Scientist: An aspartate stands out at this site on Protein S100, a negative charge on an otherwise largely oily stretch of helix. The binder is an antibody Fv.

The target sequence is: METPLEKALTTMVTTFHKYSAREGSKLTLSRKELKELIKKELCLGEMKESSIDDLMKSLDKNSDQEIDFKEYSVFLSTLCMAYNDFFLEDSQ

The starting design is: VH: QVQLVQSGAEVKKPGASVKVSCKAFGYSFLLYEIHWVRQAPGQGLEWVGWIFPLLGLIRYAQKFQGRVTMTRDTSISTAYMELSRLRSDDTAVYYCARRSEENGLAFDSWGQGTMVTVSS VL: DIQMTQSPSSVSASVGDRVTIACQASQYISNELNWYQQRPGKAPQLLIYAASNLHSGVPSRFSGSGSGTDFTLTINSLQPEDFATYYCQQTHYGPLTFGGGTKLEIK

This is the structural model for those sequences.
């Protein structure tokens, strides 16, 4: 049986592959694939192109203009840390 | 080079509102919490609250609940702090600061400060 | 809320002296304490993070120590540019809190 935490981890992985498999290397997210992932999976709506460019620059540590799974994992961890800060203040 | 540039000094009357801006350069604005800290003349540092720009998550210090609003415009990499129903004891320099994820969650970059003076 | 108590509130020292500034938390905060330097008329600047780690570009004459509730900032061989106010900050519990500051005056 899959625990809720195991299901969450599986969802993170399958979400990456859902978008990385669309074009180019299936091991990485292109700028277009990242934009769609954020729009659809994080429900953030339309983002300005300059914001996507800045995000790509921050995530793309090896400067190959694609986001590998390691970089994606760091991105998700950053979001989790922001939610954790939000949660801890709420629990008071 | 990471830089935070704030709007200019403001002079307000009691009961008014002020909106201070903080424009980010040299890093991904969306991925770092922006904290607001104020300092009354001759006094120490007082935390006001934070915003996480990508998700729009916000938290305010209890003292400012109901009077402060933190927002951002992601298209111009700018955070805002608005303080309403101003009193004379709100006279302070207001700083924005970026919270680092690599440096022990410390504020590793600060704006130059915005002086807000509340007087009749 | 965690109260952060700094001592002394002010200190006068000569160039070349060793200065020690204390910061005490009202509760256990592990090593989650940062130090900031604020020169007159300027914004604060990060000096030390996580109790003992020097921020990039900070001279080695600065050091931090402590964990739990008692923390110390030390300046070895004080320089004229070290005239400033120093603040500790805890990041262990929300809301984030600062110490009251220690003003260092150079004779």

How do they meet?

Colleague: All the structures and binding effects here are computed, not measured. With each chain numbered sequentially, that aspartate is target D85. It forms a salt bridge with heavy-chain R99 and lies near heavy-chain E33. The CDR-H2 loop covers a hydrophobic surface that includes target L44, F75, L79 and Y83, while heavy-chain R59 reaches target E89 and D90.

Scientist: What happens with heavy-chain E33Q in CDR-H1 and light-chain P95D in CDR-L3?

Colleague: This step scores below the start, which remains the running best. The glutamate placed a like charge beside target D85, and the proline had no steady contact. Removing that repulsion sounds helpful, but the variant cannot be placed reliably, so contacts don't explain the result.

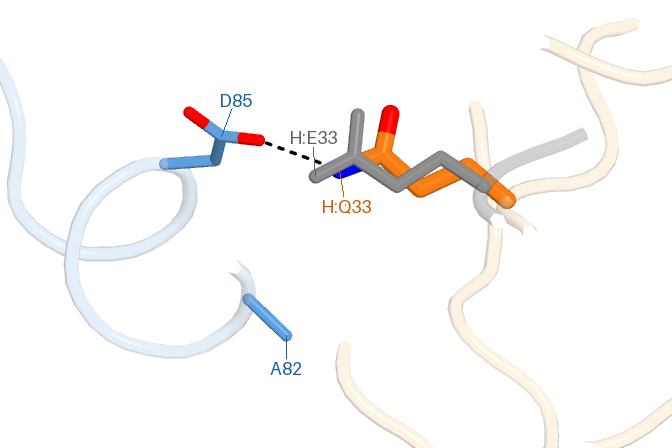
Heavy-chain E33Q near target A82 and D85, with the old side chain gray, the new one orange and target residues blue. Dashes in these pictures mark polar contacts in a single prediction; the text goes by what most predictions agree on, which may be fewer bonds.

Scientist: And heavy-chain L30Q in CDR-H1 with heavy-chain L54F in CDR-H2?

Colleague: The calculation favors the pair, and both are carried forward. Heavy-chain L30 only grazed target M47 and S51, whereas glutamine hydrogen-bonds to the S51 backbone. The phenylalanine keeps leucine's contacts with target L44 and F75 and adds I38, L42 and L79, probably filling the hydrophobic pocket better. In the framework, heavy-chain S75 gains backbone hydrogen bonds to target S50 and S51. Neither replacement can be credited alone.

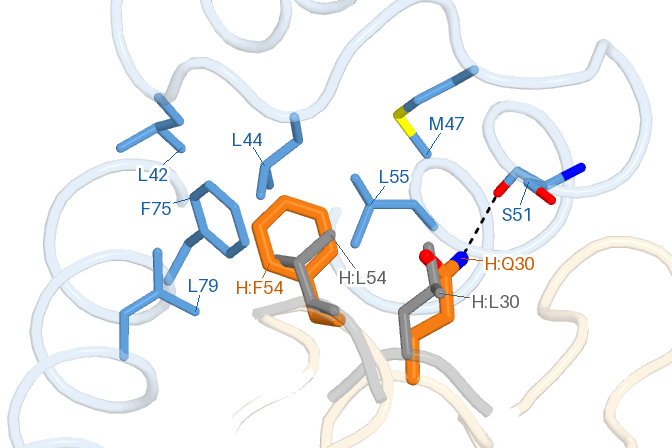
Heavy-chain L54F and L30Q with target L42, L44, S51, F75 and L79.

Scientist: What about heavy-chain F54D and I58F, both in CDR-H2?

Colleague: That design scores far below the running best. The isoleucine merely brushed target F86, but heavy-chain F54 sat in the pocket. No dependable pose emerges, though burying a charged aspartate among oily side chains is a likely cost.

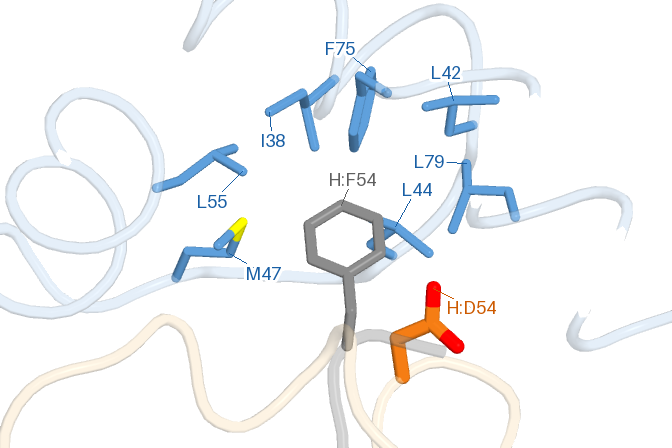
Heavy-chain F54D among target I38, L42, L44, F75 and L79.

Scientist: How do heavy-chain S28L in CDR-H1 and R59F in CDR-H2 fare?

Colleague: A much weaker binder is expected. Leucine trades serine's hydrogen bond to target S58 for packing against D54, L55 and S58. Phenylalanine still lies against target F86 and E89, but loses arginine's hydrogen bond to the F86 backbone and its salt bridge with D90. Packing seems a poor substitute for these polar links.

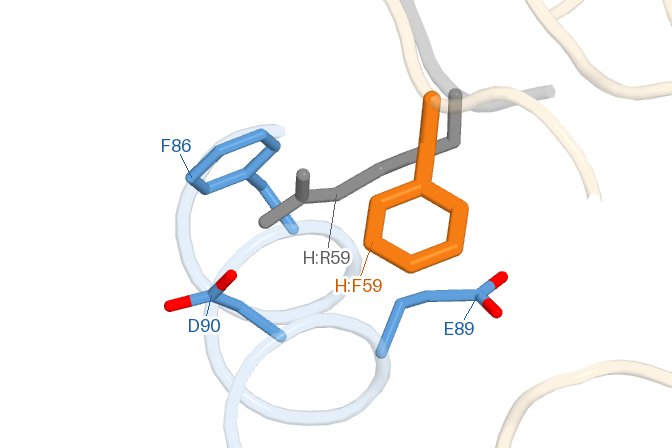
Heavy-chain R59F beside target F86, E89 and D90.

Scientist: Suppose heavy-chain Q30L is paired with R99G in CDR-H3?

Colleague: The calculation disfavors that. Leucine rests against target S51 and L55 without glutamine's hydrogen bond, and heavy-chain S75 loses its own bond to S51. Glycine gives up the salt bridge to target D85, which now has the negative heavy-chain E101 nearby. Either replacement could be responsible.

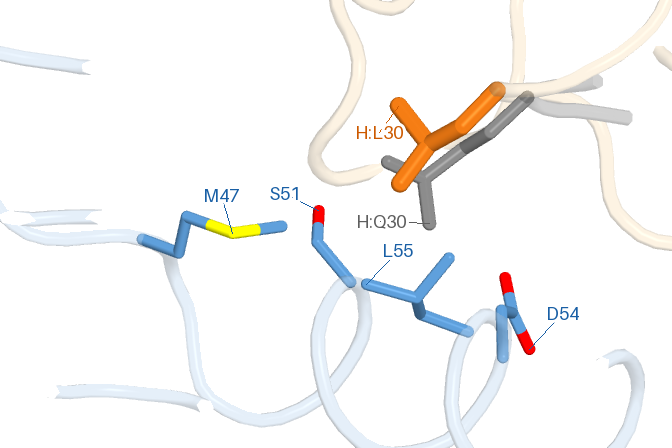
Heavy-chain Q30L with target M47, S51, D54 and L55.

Scientist: And heavy-chain Q30L with E33N?

Colleague: This step scores far below the running best. It removes the glutamine bonded to target S51 and the glutamate lying against target D85. The modelled pose is too uncertain to show what the new side chains do.

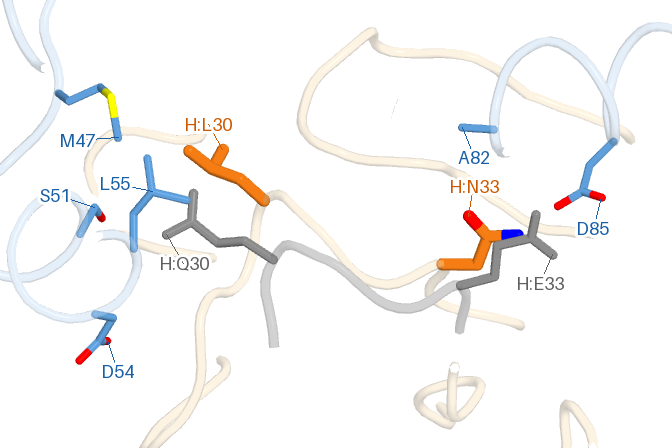
Heavy-chain Q30L and E33N near target S51, L55, A82 and D85.

Scientist: What comes of heavy-chain F54D with light-chain G94L in CDR-L3?

Colleague: It is strongly disfavored by the calculation. The glycine only skimmed target E89 and Q92, and the variant has no reliable placement. Aspartate at heavy-chain 54 has now fared badly with different partners, suggesting that the pocket resists charge.

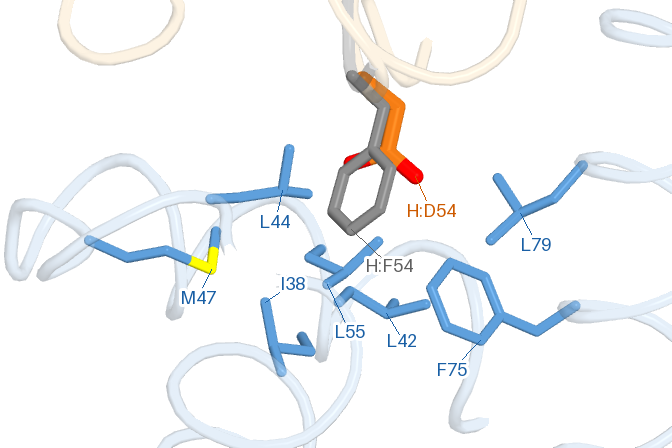
Heavy-chain F54D, laid onto the earlier design's pose, with target I38, L42, L44, F75 and L79.

Scientist: What if light-chain G94L accompanies heavy-chain R59L instead?

Colleague: The variant is expected to be a much weaker binder. Leucine cannot supply arginine's bonds to target F86 and D90, which may matter. But the pose is uncertain, and the light-chain replacement could contribute.

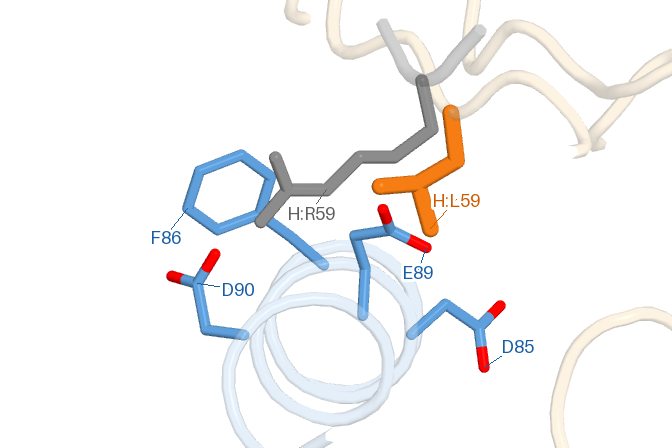
Heavy-chain R59L near target D85, F86, E89 and D90.

Scientist: How about heavy-chain Q30I and R99N?

Colleague: Together they score far below the running best. Isoleucine leans on target L55 instead of bonding to S51, and heavy-chain S75 again loses its S51 bond. Asparagine, short and neutral, hardly reaches target D85. Losing polar anchors in both places probably explains the drop.

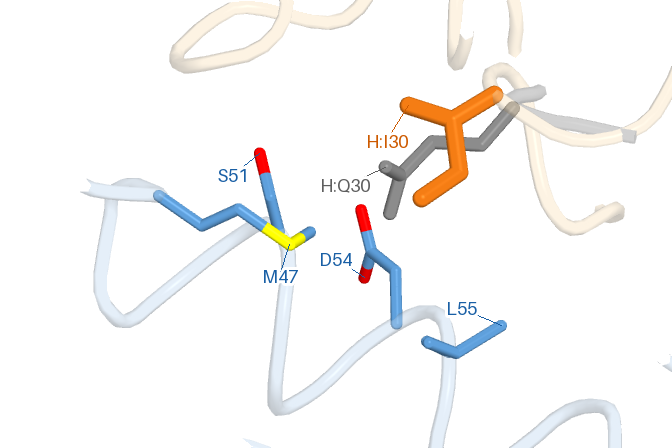
Heavy-chain Q30I beside target M47, S51, D54 and L55.

Scientist: What does heavy-chain L55F in CDR-H2 do alone?

Colleague: The calculation strongly disfavors it. Leucine and phenylalanine both touch target L44, L79 and Y83, so the contacts offer no explanation. Perhaps the larger, rigid ring fits this surface less comfortably.

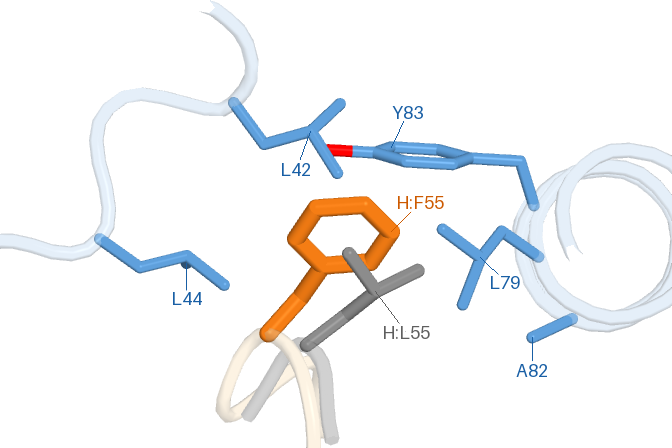
Heavy-chain L55F with target L42, L44, L79, A82 and Y83.

Scientist: And heavy-chain F52E in CDR-H2 with light-chain G94E?

Colleague: Much weaker binding is expected. The phenylalanine covered target L79 and A82, a poor setting for a charge, while the glycine lay near the negative target E89. Either glutamate could be unwelcome, though there is no trustworthy pose to confirm it.

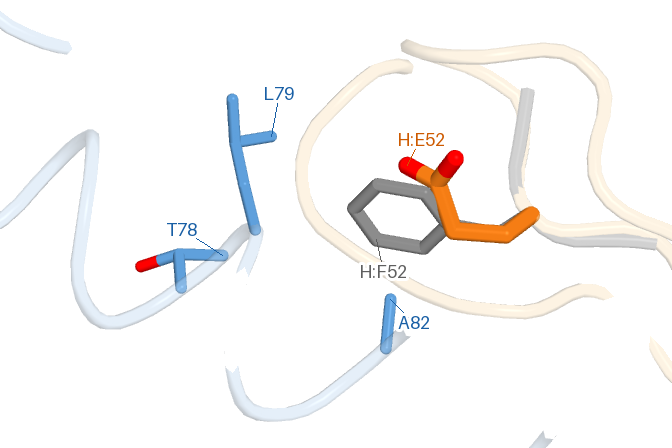
Heavy-chain F52E, laid onto the earlier design's pose, near target T78, L79 and A82.

Scientist: Where do heavy-chain E33F and F52Y land?

Colleague: They score far below the running best. A bulky ring replaces the glutamate beside target D85, and a hydroxyl joins the ring that lay on target L79 and A82. Crowding is plausible, but the new arrangement cannot be modelled with confidence.

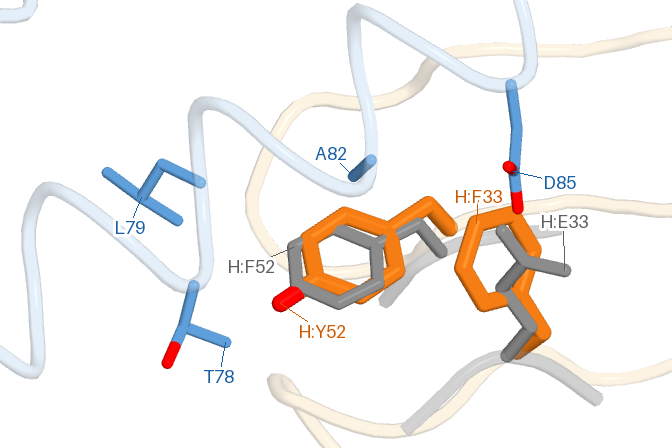
Heavy-chain F52Y and E33F with target T78, L79, A82 and D85.

Scientist: What about heavy-chain L105R in CDR-H3?

Colleague: This is expected to be a stronger binder, and it becomes the running best. Leucine had no lasting contact, whereas arginine lies against target M81 and forms a salt bridge with D85. Heavy-chain E101 loses its contact with target M81. Arginine seems to suit this spot because its long stem can meet the methionine while its charged tip meets the aspartate.

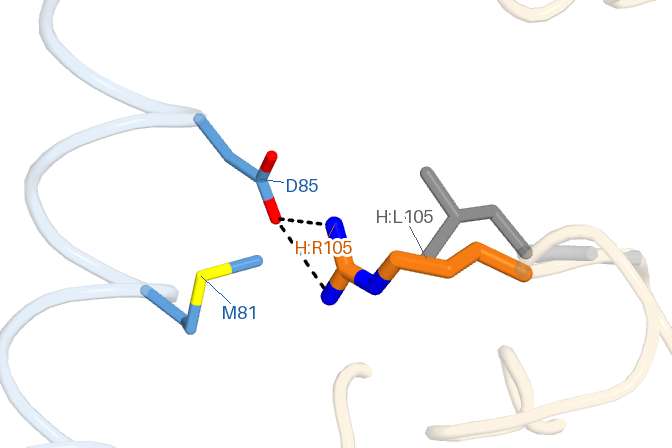
Heavy-chain L105R beside target M81 and D85.

Scientist: From there, how do heavy-chain S28R and F54M fare?

Colleague: The pair is strongly disfavored by the calculation. Serine was hydrogen-bonded to target S58, and phenylalanine occupied the pocket, here also touching target M47. Flexible methionine may fill it less well, or arginine may be too large for serine's place. Without a reliable pose, both remain guesses.

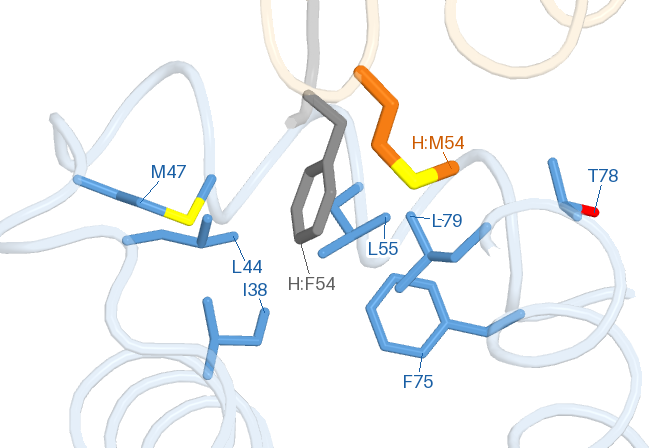
Heavy-chain F54M among target I38, L44, M47, F75 and L79.

Scientist: And heavy-chain F29L in CDR-H1 with light-chain H92R in CDR-L3?

Colleague: This step scores above the running best, so both replacements stay. Heavy-chain 29 only grazes target D54 before and after, and light-chain 92 has no steady contact either way. Elsewhere, heavy-chain F52 gains packing against target T78, while heavy-chain T74 loses a backbone hydrogen bond to target S51. These shifts don't clearly explain the gain.

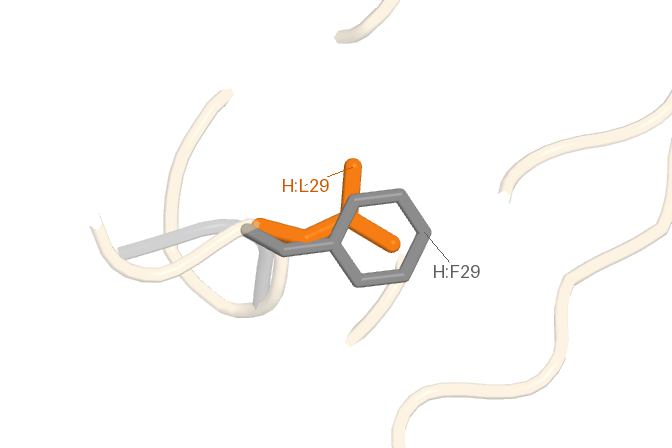
Heavy-chain F29L, with no target residue close enough to be drawn.

Scientist: What does light-chain P95N do?

Colleague: It scores about level with the running best, and proline is kept. Unlike proline, asparagine touches target D90, with a backbone hydrogen bond as well. However, heavy-chain W50 loses its hydrogen bond to target E89, so the effects may cancel.

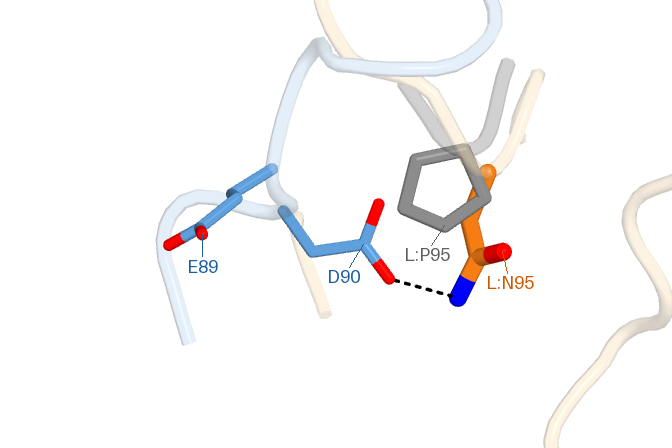
Light-chain P95N near target E89 and D90.

Scientist: How about heavy-chain Q30I with R105L?

Colleague: That is expected to be a much weaker binder. Isoleucine again exchanges the bond to target S51 for packing against L55, and leucine gives up arginine's contacts with target M81 and D85. Heavy-chain S28 gains a hydrogen bond to the target D54 backbone and heavy-chain E101 returns to target M81, apparently without compensating.

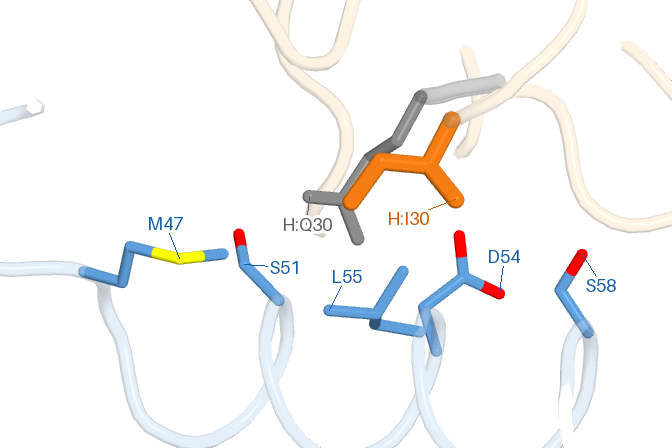
Heavy-chain Q30I with target M47, S51, D54, L55 and S58.

Scientist: And heavy-chain L55T?

Colleague: It scores below the running best. Leucine rested on target L79 and Y83, but the smaller, more polar threonine just brushes target L44. Heavy-chain F52 also loses contact with target T78. Reduced hydrophobic coverage is the likely cost.

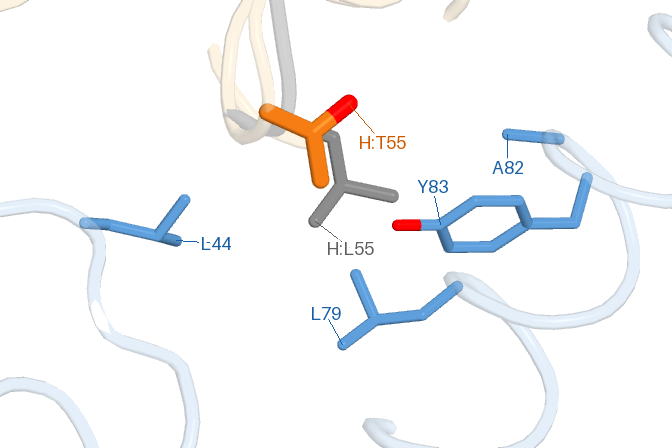
Heavy-chain L55T beside target L44, L79, A82 and Y83.

Scientist: Which design is best overall?

Colleague: The one carrying heavy-chain F29L, L30Q, L54F and L105R with light-chain H92R. It scores far above the start, and its interface is predicted with confidence.

Its sequence is: VH: QVQLVQSGAEVKKPGASVKVSCKAFGYSLQLYEIHWVRQAPGQGLEWVGWIFPFLGLIRYAQKFQGRVTMTRDTSISTAYMELSRLRSDDTAVYYCARRSEENGRAFDSWGQGTMVTVSS VL: DIQMTQSPSSVSASVGDRVTIACQASQYISNELNWYQQRPGKAPQLLIYAASNLHSGVPSRFSGSGSGTDFTLTINSLQPEDFATYYCQQTRYGPLTFGGGTKLEIK

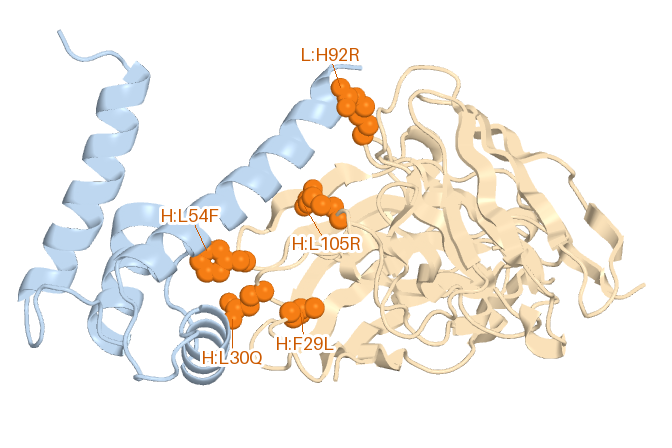
The whole final complex, with the target pale blue, the binder pale orange and side chains that differ from the start as orange spheres.

Scientist: So what does this target want from a binder?

Colleague: The predictions favor a closely fitted hydrophobic center. That means phenylalanine at heavy-chain 54 for the pocket around target L44 and F75, phenylalanine at heavy-chain 52 over target L79 and A82, and leucine at heavy-chain 55 against target Y83. Heavy-chain L31, W50 and L57 extend the packing, though no step varies them.

Around that center, they favor matched polar partners: glutamine at heavy-chain 30 for the target S51 backbone, serine at heavy-chain 28 near target D54 and S58, arginines at heavy-chain 99 and 105 for target D85, and arginine at heavy-chain 59 for target F86 and D90. Of these preferences, only those at heavy-chain 55 and 105 rest on single replacements.

The calculation disfavors designs that put acidic side chains in the hydrophobic center, trade polar anchors for oily ones, or use phenylalanine or threonine at heavy-chain 55. It also disfavors every pair that replaces heavy-chain E33, so a like charge beside target D85 is not by itself a reason to change a residue.